How can a binder cover exposed aromatic and methionine side chains while also satisfying the charges and backbone groups around them? That is the chemical problem at this site on a bacterial inorganic diphosphatase.

Target sequence: MKPDLTSFLGQTVRVIVDRPLGSVHPRHADLVYPVNYGEVPGTVSGDGQPIDAYLLGWDVPMSGAEGVATAVIVRLDDREDKLAVVPPGSHWPDEEIMKAVWFQERYFRVRLLR

The binder is a nanobody, starting from: QVQLVESGGGLVQPGGSLRLSCAASGFDVEEYQMYWVRQPPGKGLEWVSGIFVDRGFKIYADSVEGRFTIIRDNDKKMVYLQMTSLKTEDTAVYYCAKGDGGYPEDEDFYEGQGTQVTVSS

Folding the sequences together gives this model.
Amino acid sequence: MKPDLTSFLGQTVRVIVDRPLGSVHPRHADLVYPVNYGEVPGTVSGDGQPIDAYLLGWDVPMSGAEGVATAVIVRLDDREDKLAVVPPGSHWPDEEIMKAVWFQERYFRVRLLR
Amino acid sequence: QVQLVESGGGLVQPGGSLRLSCAASGFDVEEYQMYWVRQPPGKGLEWVSGIFVDRGFKIYADSVEGRFTIIRDNDKKMVYLQMTSLKTEDTAVYYCAKGDGGYPEDEDFYEGQGTQVTVSS
């Protein structure tokens, strides 16, 4: 059973980046990260690791950032859902979030929750 | 058994149009992320266009946006790629793909033969 991430919606979270913008996935050489991607420290996801999060709206490689969890990316066919985290006060329509994460989420059955 | 069969490729002049077809069997195409990738001669695979399960949002690589349209027809179990204003750099083998709950385990993720598109004078 995977945790319900909707409790994070609207909250400020800290993300530590482990896949900076422009980096290549260590096991899938064709997967280049067009956004910063990392984890929320002190949390536990469905696989026992910290919850993963996309940092959307930072256009350079980052080591980390604080932002607002604006959406849950629900993977219907995986044990882990993800967070979309954006700069405070920024506007991110569903379609823009979906476009930003397609590079990785195309491999899963995905719905967006706000 | 899941199967994807690409067709509709051919030789076309620059500025021309072509419609690729992807016949799916063993699943409903509206229940999965569906997408097209291509492999230009002597190069690696590159993503072209996709359609989300969620509300059917469509997305395109920058190089094809405005020229290509992805179309899903669940009743016919078909996904199409309508290509217009074709350029020589669109020359590639095109593959249809289905998101199925994980990253590809190895290099043969795209199991179909693909369909060849050649854009040449």

Numbering is sequential along each chain, not by an antibody scheme. All structures here are predicted, and each mutation's effect is inferred from a computed score for the interface rather than measured.

At the start, binder Q33, Y35, W47, F52 and I59 surround target W102, while binder residues 100–102 form backbone hydrogen bonds with target Y107.

## Variant 1

Problem: What do G50→L, D54→Q and R55→H do together?

Solution: The modelled interaction gets much weaker. Originally, binder G50 grazes target W102, binder D54 hydrogen-bonds to target L112's backbone, and binder R55 forms a salt bridge with target D94. The variant cannot be placed reliably, so crowding and lost charge pairing are only possible causes.

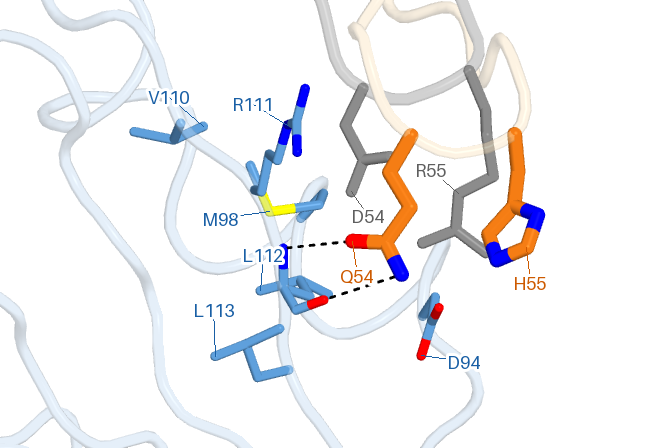
D54→Q and R55→H near target D94, M98 and L112, with old side chains gray, new ones orange and target residues blue. Here and below, any dashes link polar atoms that lie close in one sampled model; some don't hold up in repeat predictions, and the text doesn't count them.

## Variant 2

Problem: What happens when D54→E lengthens this acid by one carbon?

Solution: The variant is superior by the score, and E54 is carried forward. It keeps the hydrogen bond to target L112's backbone and the contact with M98, while its other packing shifts from R111 to L112. The extra reach probably gives a more comfortable fit.

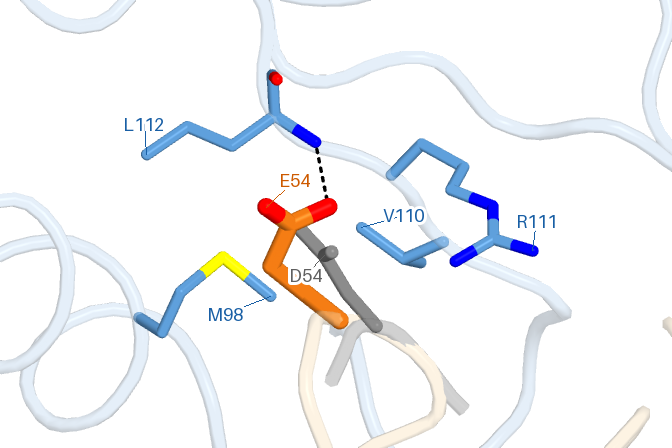
D54→E beside target M98, R111 and L112.

## Variant 3

Problem: How does the design respond to Y32→Q, E54→D and G99→K?

Solution: It becomes far inferior by the score, with no dependable pose. Binder Y32 previously lay against target R109, and binder G99 lightly touched target D77 and R106–R109. Lysine may be too large and positive there, but the lost ring and shortened acid could also contribute.

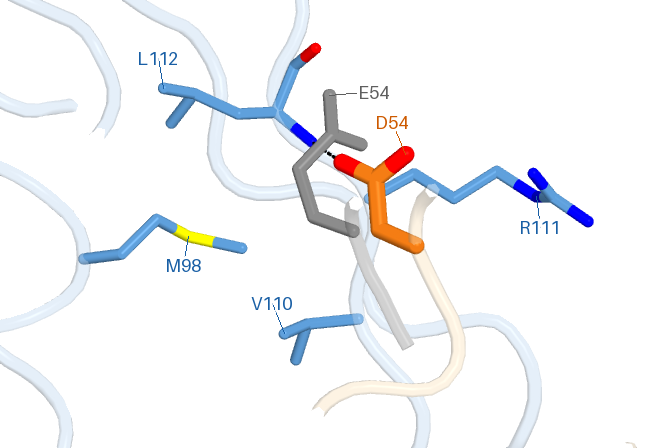
E54→D beside target M98, R111 and L112.

## Variant 4

Problem: What follows from the aromatic substitutions E31→Y, Y35→W and D100→W?

Solution: Predicted binding weakens sharply, and the pose is uncertain. Binder E31 had a salt bridge to target R109, binder Y35 touched target W102, R106 and Y107, and binder D100 bonded to that tyrosine's backbone. Larger rings may not fit, though no single mutation can be blamed.

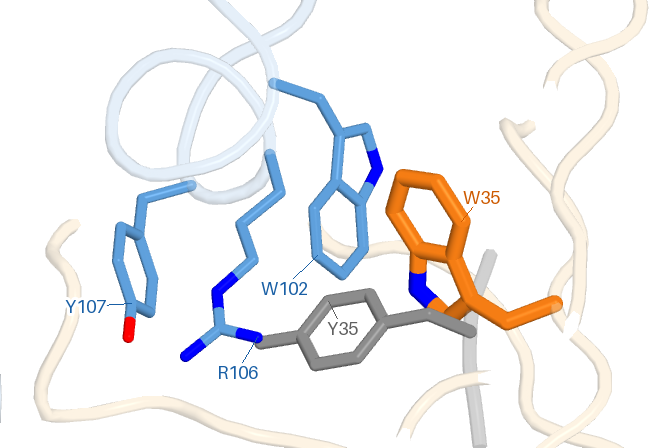
Y35→W near target W102, R106 and Y107.

## Variant 5

Problem: F52→Y adds a hydroxyl. What is its effect?

Solution: The modelled interaction gets much weaker. The ring still meets target M98 and W102 and now reaches V110, and binder E65 pairs with target K99. However, binder E54 loses its hydrogen bond and packing with target L112, suggesting that accommodating the hydroxyl displaces a useful neighbour.

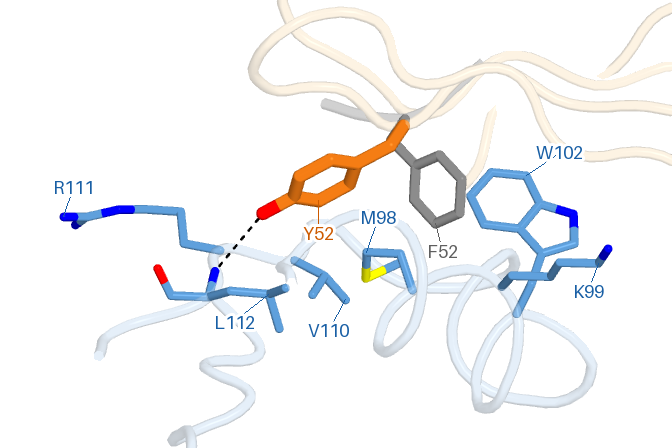
F52→Y among target M98, W102, V110 and L112.

## Variant 6

Problem: Where do Y32→D, I59→S and Y103→L leave the design?

Solution: It is far inferior by the score, and no clear arrangement emerges. Binder Y32 had covered target R109, and binder I59 target K99 and W102. Binder Y103 had touched target H28, L31 and Y107 and hydrogen-bonded to Q104. Shrinking all three plausibly removes too much packing.

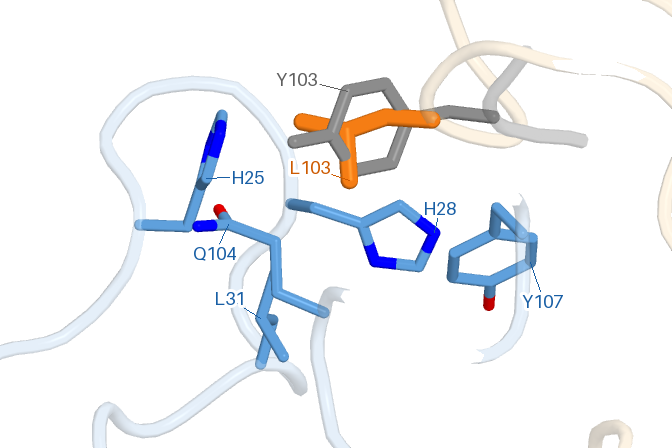
Y103→L near target H28, L31, Q104 and Y107.

## Variant 7

Problem: What does the charge reversal K58→E do?

Solution: It greatly weakens the modelled interaction. Either side chain only brushes target E95 and K99, so direct contacts explain little. Elsewhere, binder E54 ends up near the like-charged target D94, and binder Y35 loses target Y107, hinting at an unfavorable shift.

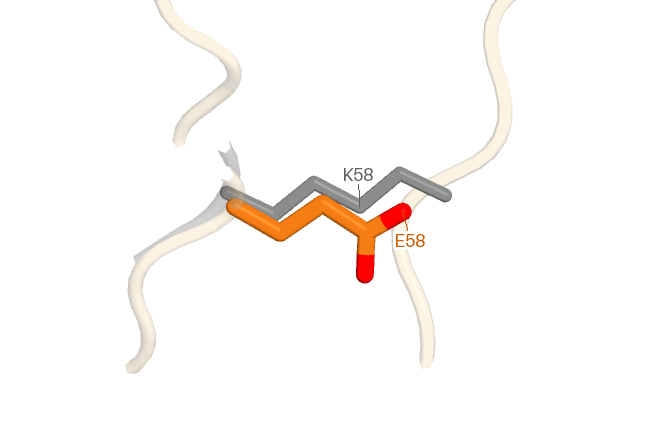
K58→E, with no target residue close enough to draw.

## Variant 8

Problem: How do F52→M, G101→Q and P104→R fare together?

Solution: The modelled interaction gets stronger, and all three are carried forward. Binder M52 adds target K99 to its contacts with M98 and W102. Binder Q101 keeps the backbone bond to target Y107, bonds to D77's backbone and rests against F108. Binder R104 trades target Y107 for H28, near the positive R27.

Binder Q33 also gains a hydrogen bond to target E105's backbone, while binder Y35 loses target Y107 and binder Y103 loses its bond to target Q104. This variant alone cannot apportion the credit.

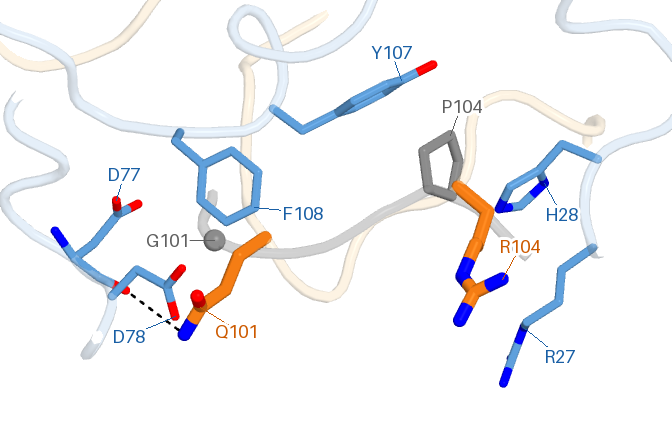
G101→Q and P104→R near target R27, H28, D77, Y107 and F108.

## Variant 9

Problem: What comes of E31→W, I59→F and E105→V in the binder?

Solution: The result is far inferior by the score and lacks a reliable pose. Tryptophan cannot keep binder E31's salt bridge to target R109, and phenylalanine may crowd target K99 and W102 where isoleucine fitted. Binder E105 had no consistent contact to lose.

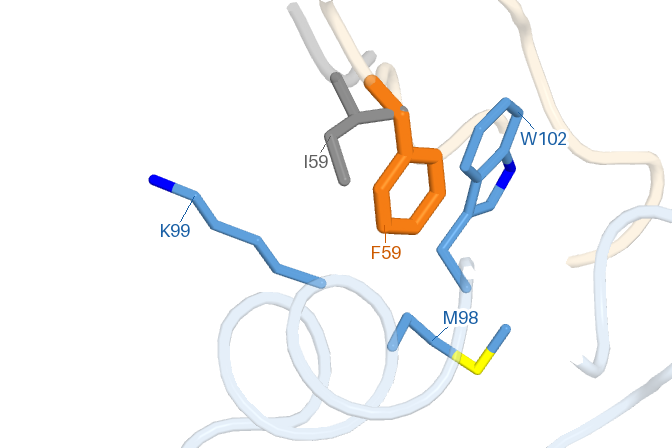
I59→F beside target M98, K99 and W102.

## Variant 10

Problem: What if M52→F alone restores the original ring?

Solution: The modelled interaction gets weaker, so M52 stays. Both residues touch target M98, K99 and W102, but binder Q33 loses its bond to target E105's backbone. New bonds from binder R104 to target D30 and Y107 do not compensate. Flexible methionine may let its neighbours settle better.

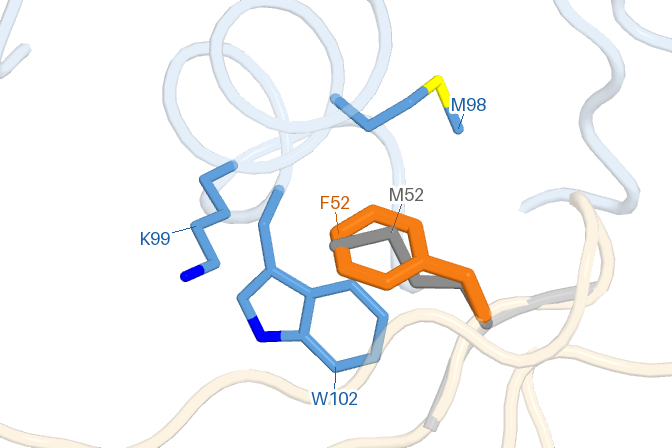
M52→F beside target M98, K99 and W102.

## Variant 11

Problem: How does the binder fare with F57→Y, G99→L and E105→T?

Solution: Predicted binding is much weaker, with no trustworthy placement. Binder F57 had lain along target D94, E95 and M98, and binder G99 had skimmed target R106 and Y107. As in variant 3, there may be little room at position 99, but neither variant isolates it.

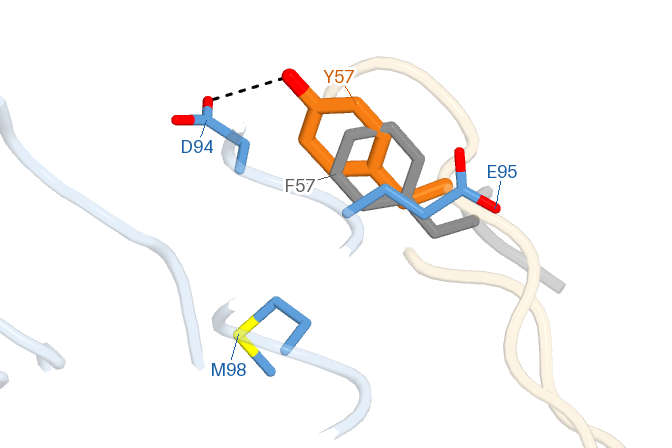
F57→Y beside target D94, E95 and M98.

## Variant 12

Problem: What does swapping the charge with R104→D change?

Solution: The score is about level, and R104 is retained. Aspartate removes the like-charge pairing with target R27 but loses the contact with H28 and makes no lasting replacement. These effects may cancel, or both may be small.

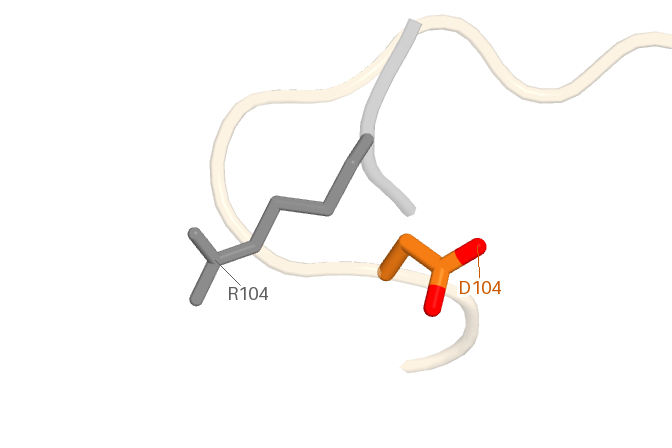
R104→D, with the old binder laid onto the new pose and no target residue close enough to draw.

## Variant 13

Problem: What results from the polar substitution I59→Q?

Solution: The modelled interaction gets far weaker, and the binder has no convincing pose. Isoleucine had nestled against target K99 and W102. Lysine's hydrocarbon stem and the indole ring probably favor a nonpolar partner over an amide.

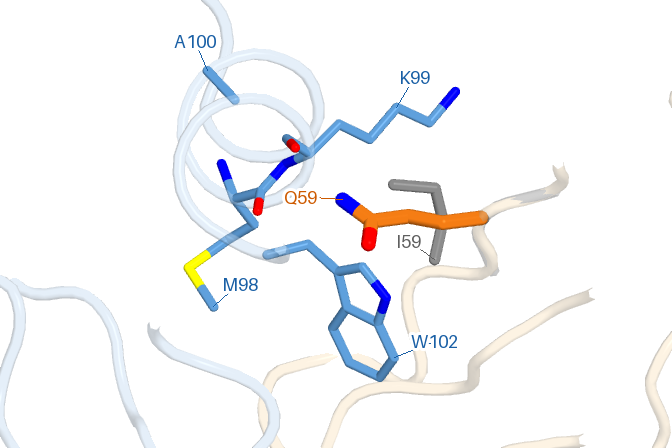
I59→Q near target K99 and W102, with the variant laid onto the earlier design's pose.

## Variant 14

Problem: What do binder mutations E54→D, Q101→G and E105→G do?

Solution: They make it far inferior by the score. Binder D54 still bonds to target L112 but stops packing against it and M98, and binder G101 gives up target F108. Binder Q33 loses its bond to target E105, and binder M52 loses target K99. Together these losses seem to outweigh new bonds from binder E65 and Y103 to target K99 and D30, respectively.

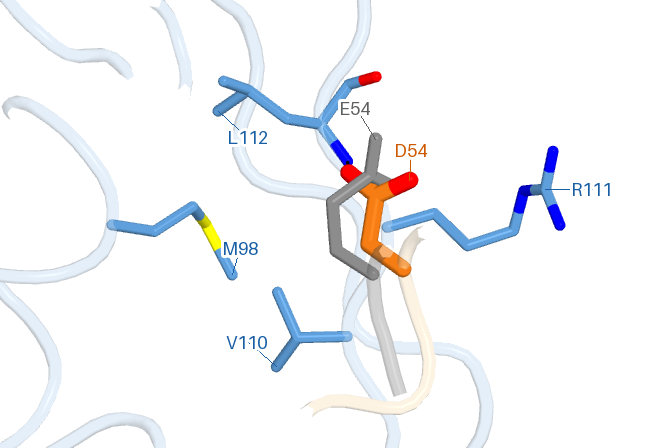
E54→D near target M98, R111 and L112.

## Variant 15

Problem: How do Q33→W, F57→K and D106→Y compare with the best design so far?

Solution: The modelled interaction is much weaker, and the pose is unresolved. Tryptophan may overfill binder Q33's place against target W102, E105 and R106, while lysine lacks the ring that covered target M98. Binder D106 had only grazed target H28. Their separate effects are unknown.

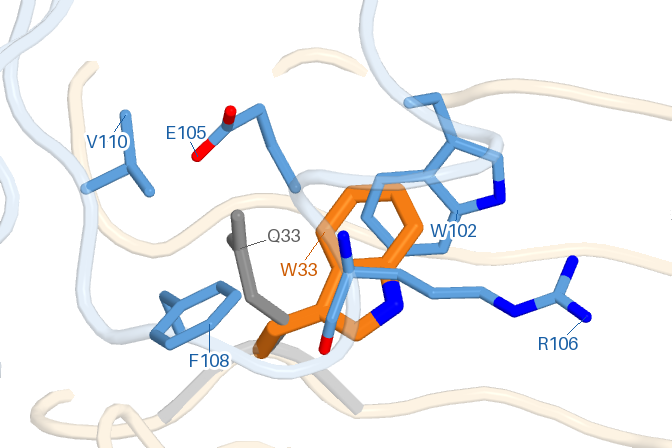
Q33→W near target W102, E105 and R106, with the variant laid onto the earlier design's pose.

## Variant 16

Problem: What happens when E31→D shortens this acid?

Solution: Predicted binding is essentially unchanged, and E31 stays. The backbone hydrogen bond to target R109 survives, but the salt bridge goes, as does binder D100's backbone bond to target Y107. Neither lost contact appears essential.

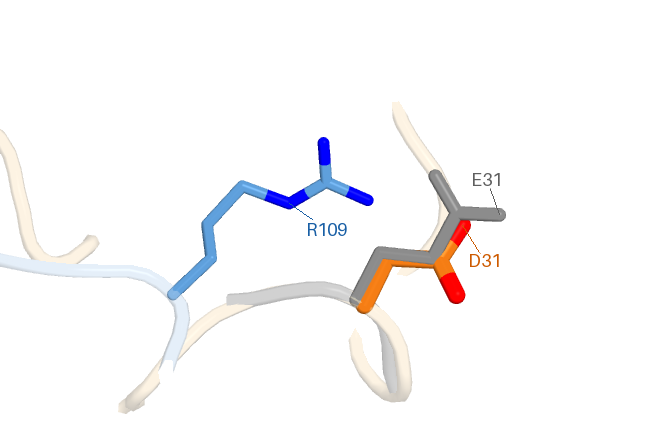
E31→D beside target R109.

## What the target wants

The best design overall carries F52→M, D54→E, G101→Q and P104→R. It is far superior to the start by the score, and its interface is confidently predicted.

Final sequence: QVQLVESGGGLVQPGGSLRLSCAASGFDVEEYQMYWVRQPPGKGLEWVSGIMVERGFKIYADSVEGRFTIIRDNDKKMVYLQMTSLKTEDTAVYYCAKGDQGYREDEDFYEGQGTQVTVSS

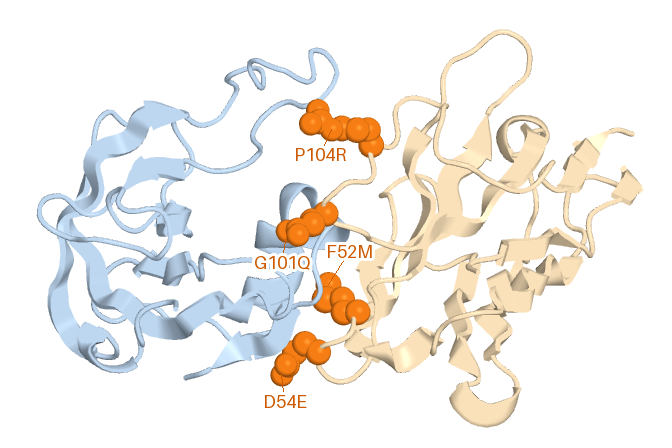
The final complex, with the target pale blue, the binder pale orange and side chains that differ from the start as orange spheres.

The predictions favor nonpolar cover over target M98, K99 and W102, with flexible methionine at binder position 52 and isoleucine at 59, plus glutamate at 54 reaching target L112. Single mutations support these choices, and also keeping binder K58.

Evidence is less direct for the binder's aromatic Y32, Y35, W47 and F57, its hydrogen-bonding Q33 and Q101, small G99, and R55 opposite target D94. Binder position 31 accepts either acid, and 104 accepts arginine or aspartate.

The predictions disfavor rings at binder position 52, especially tyrosine, as well as glutamine at 59 and glutamate at 58. Extra bulk at 33, 35, 50 or 99 also looks risky, although it was tried only alongside other mutations.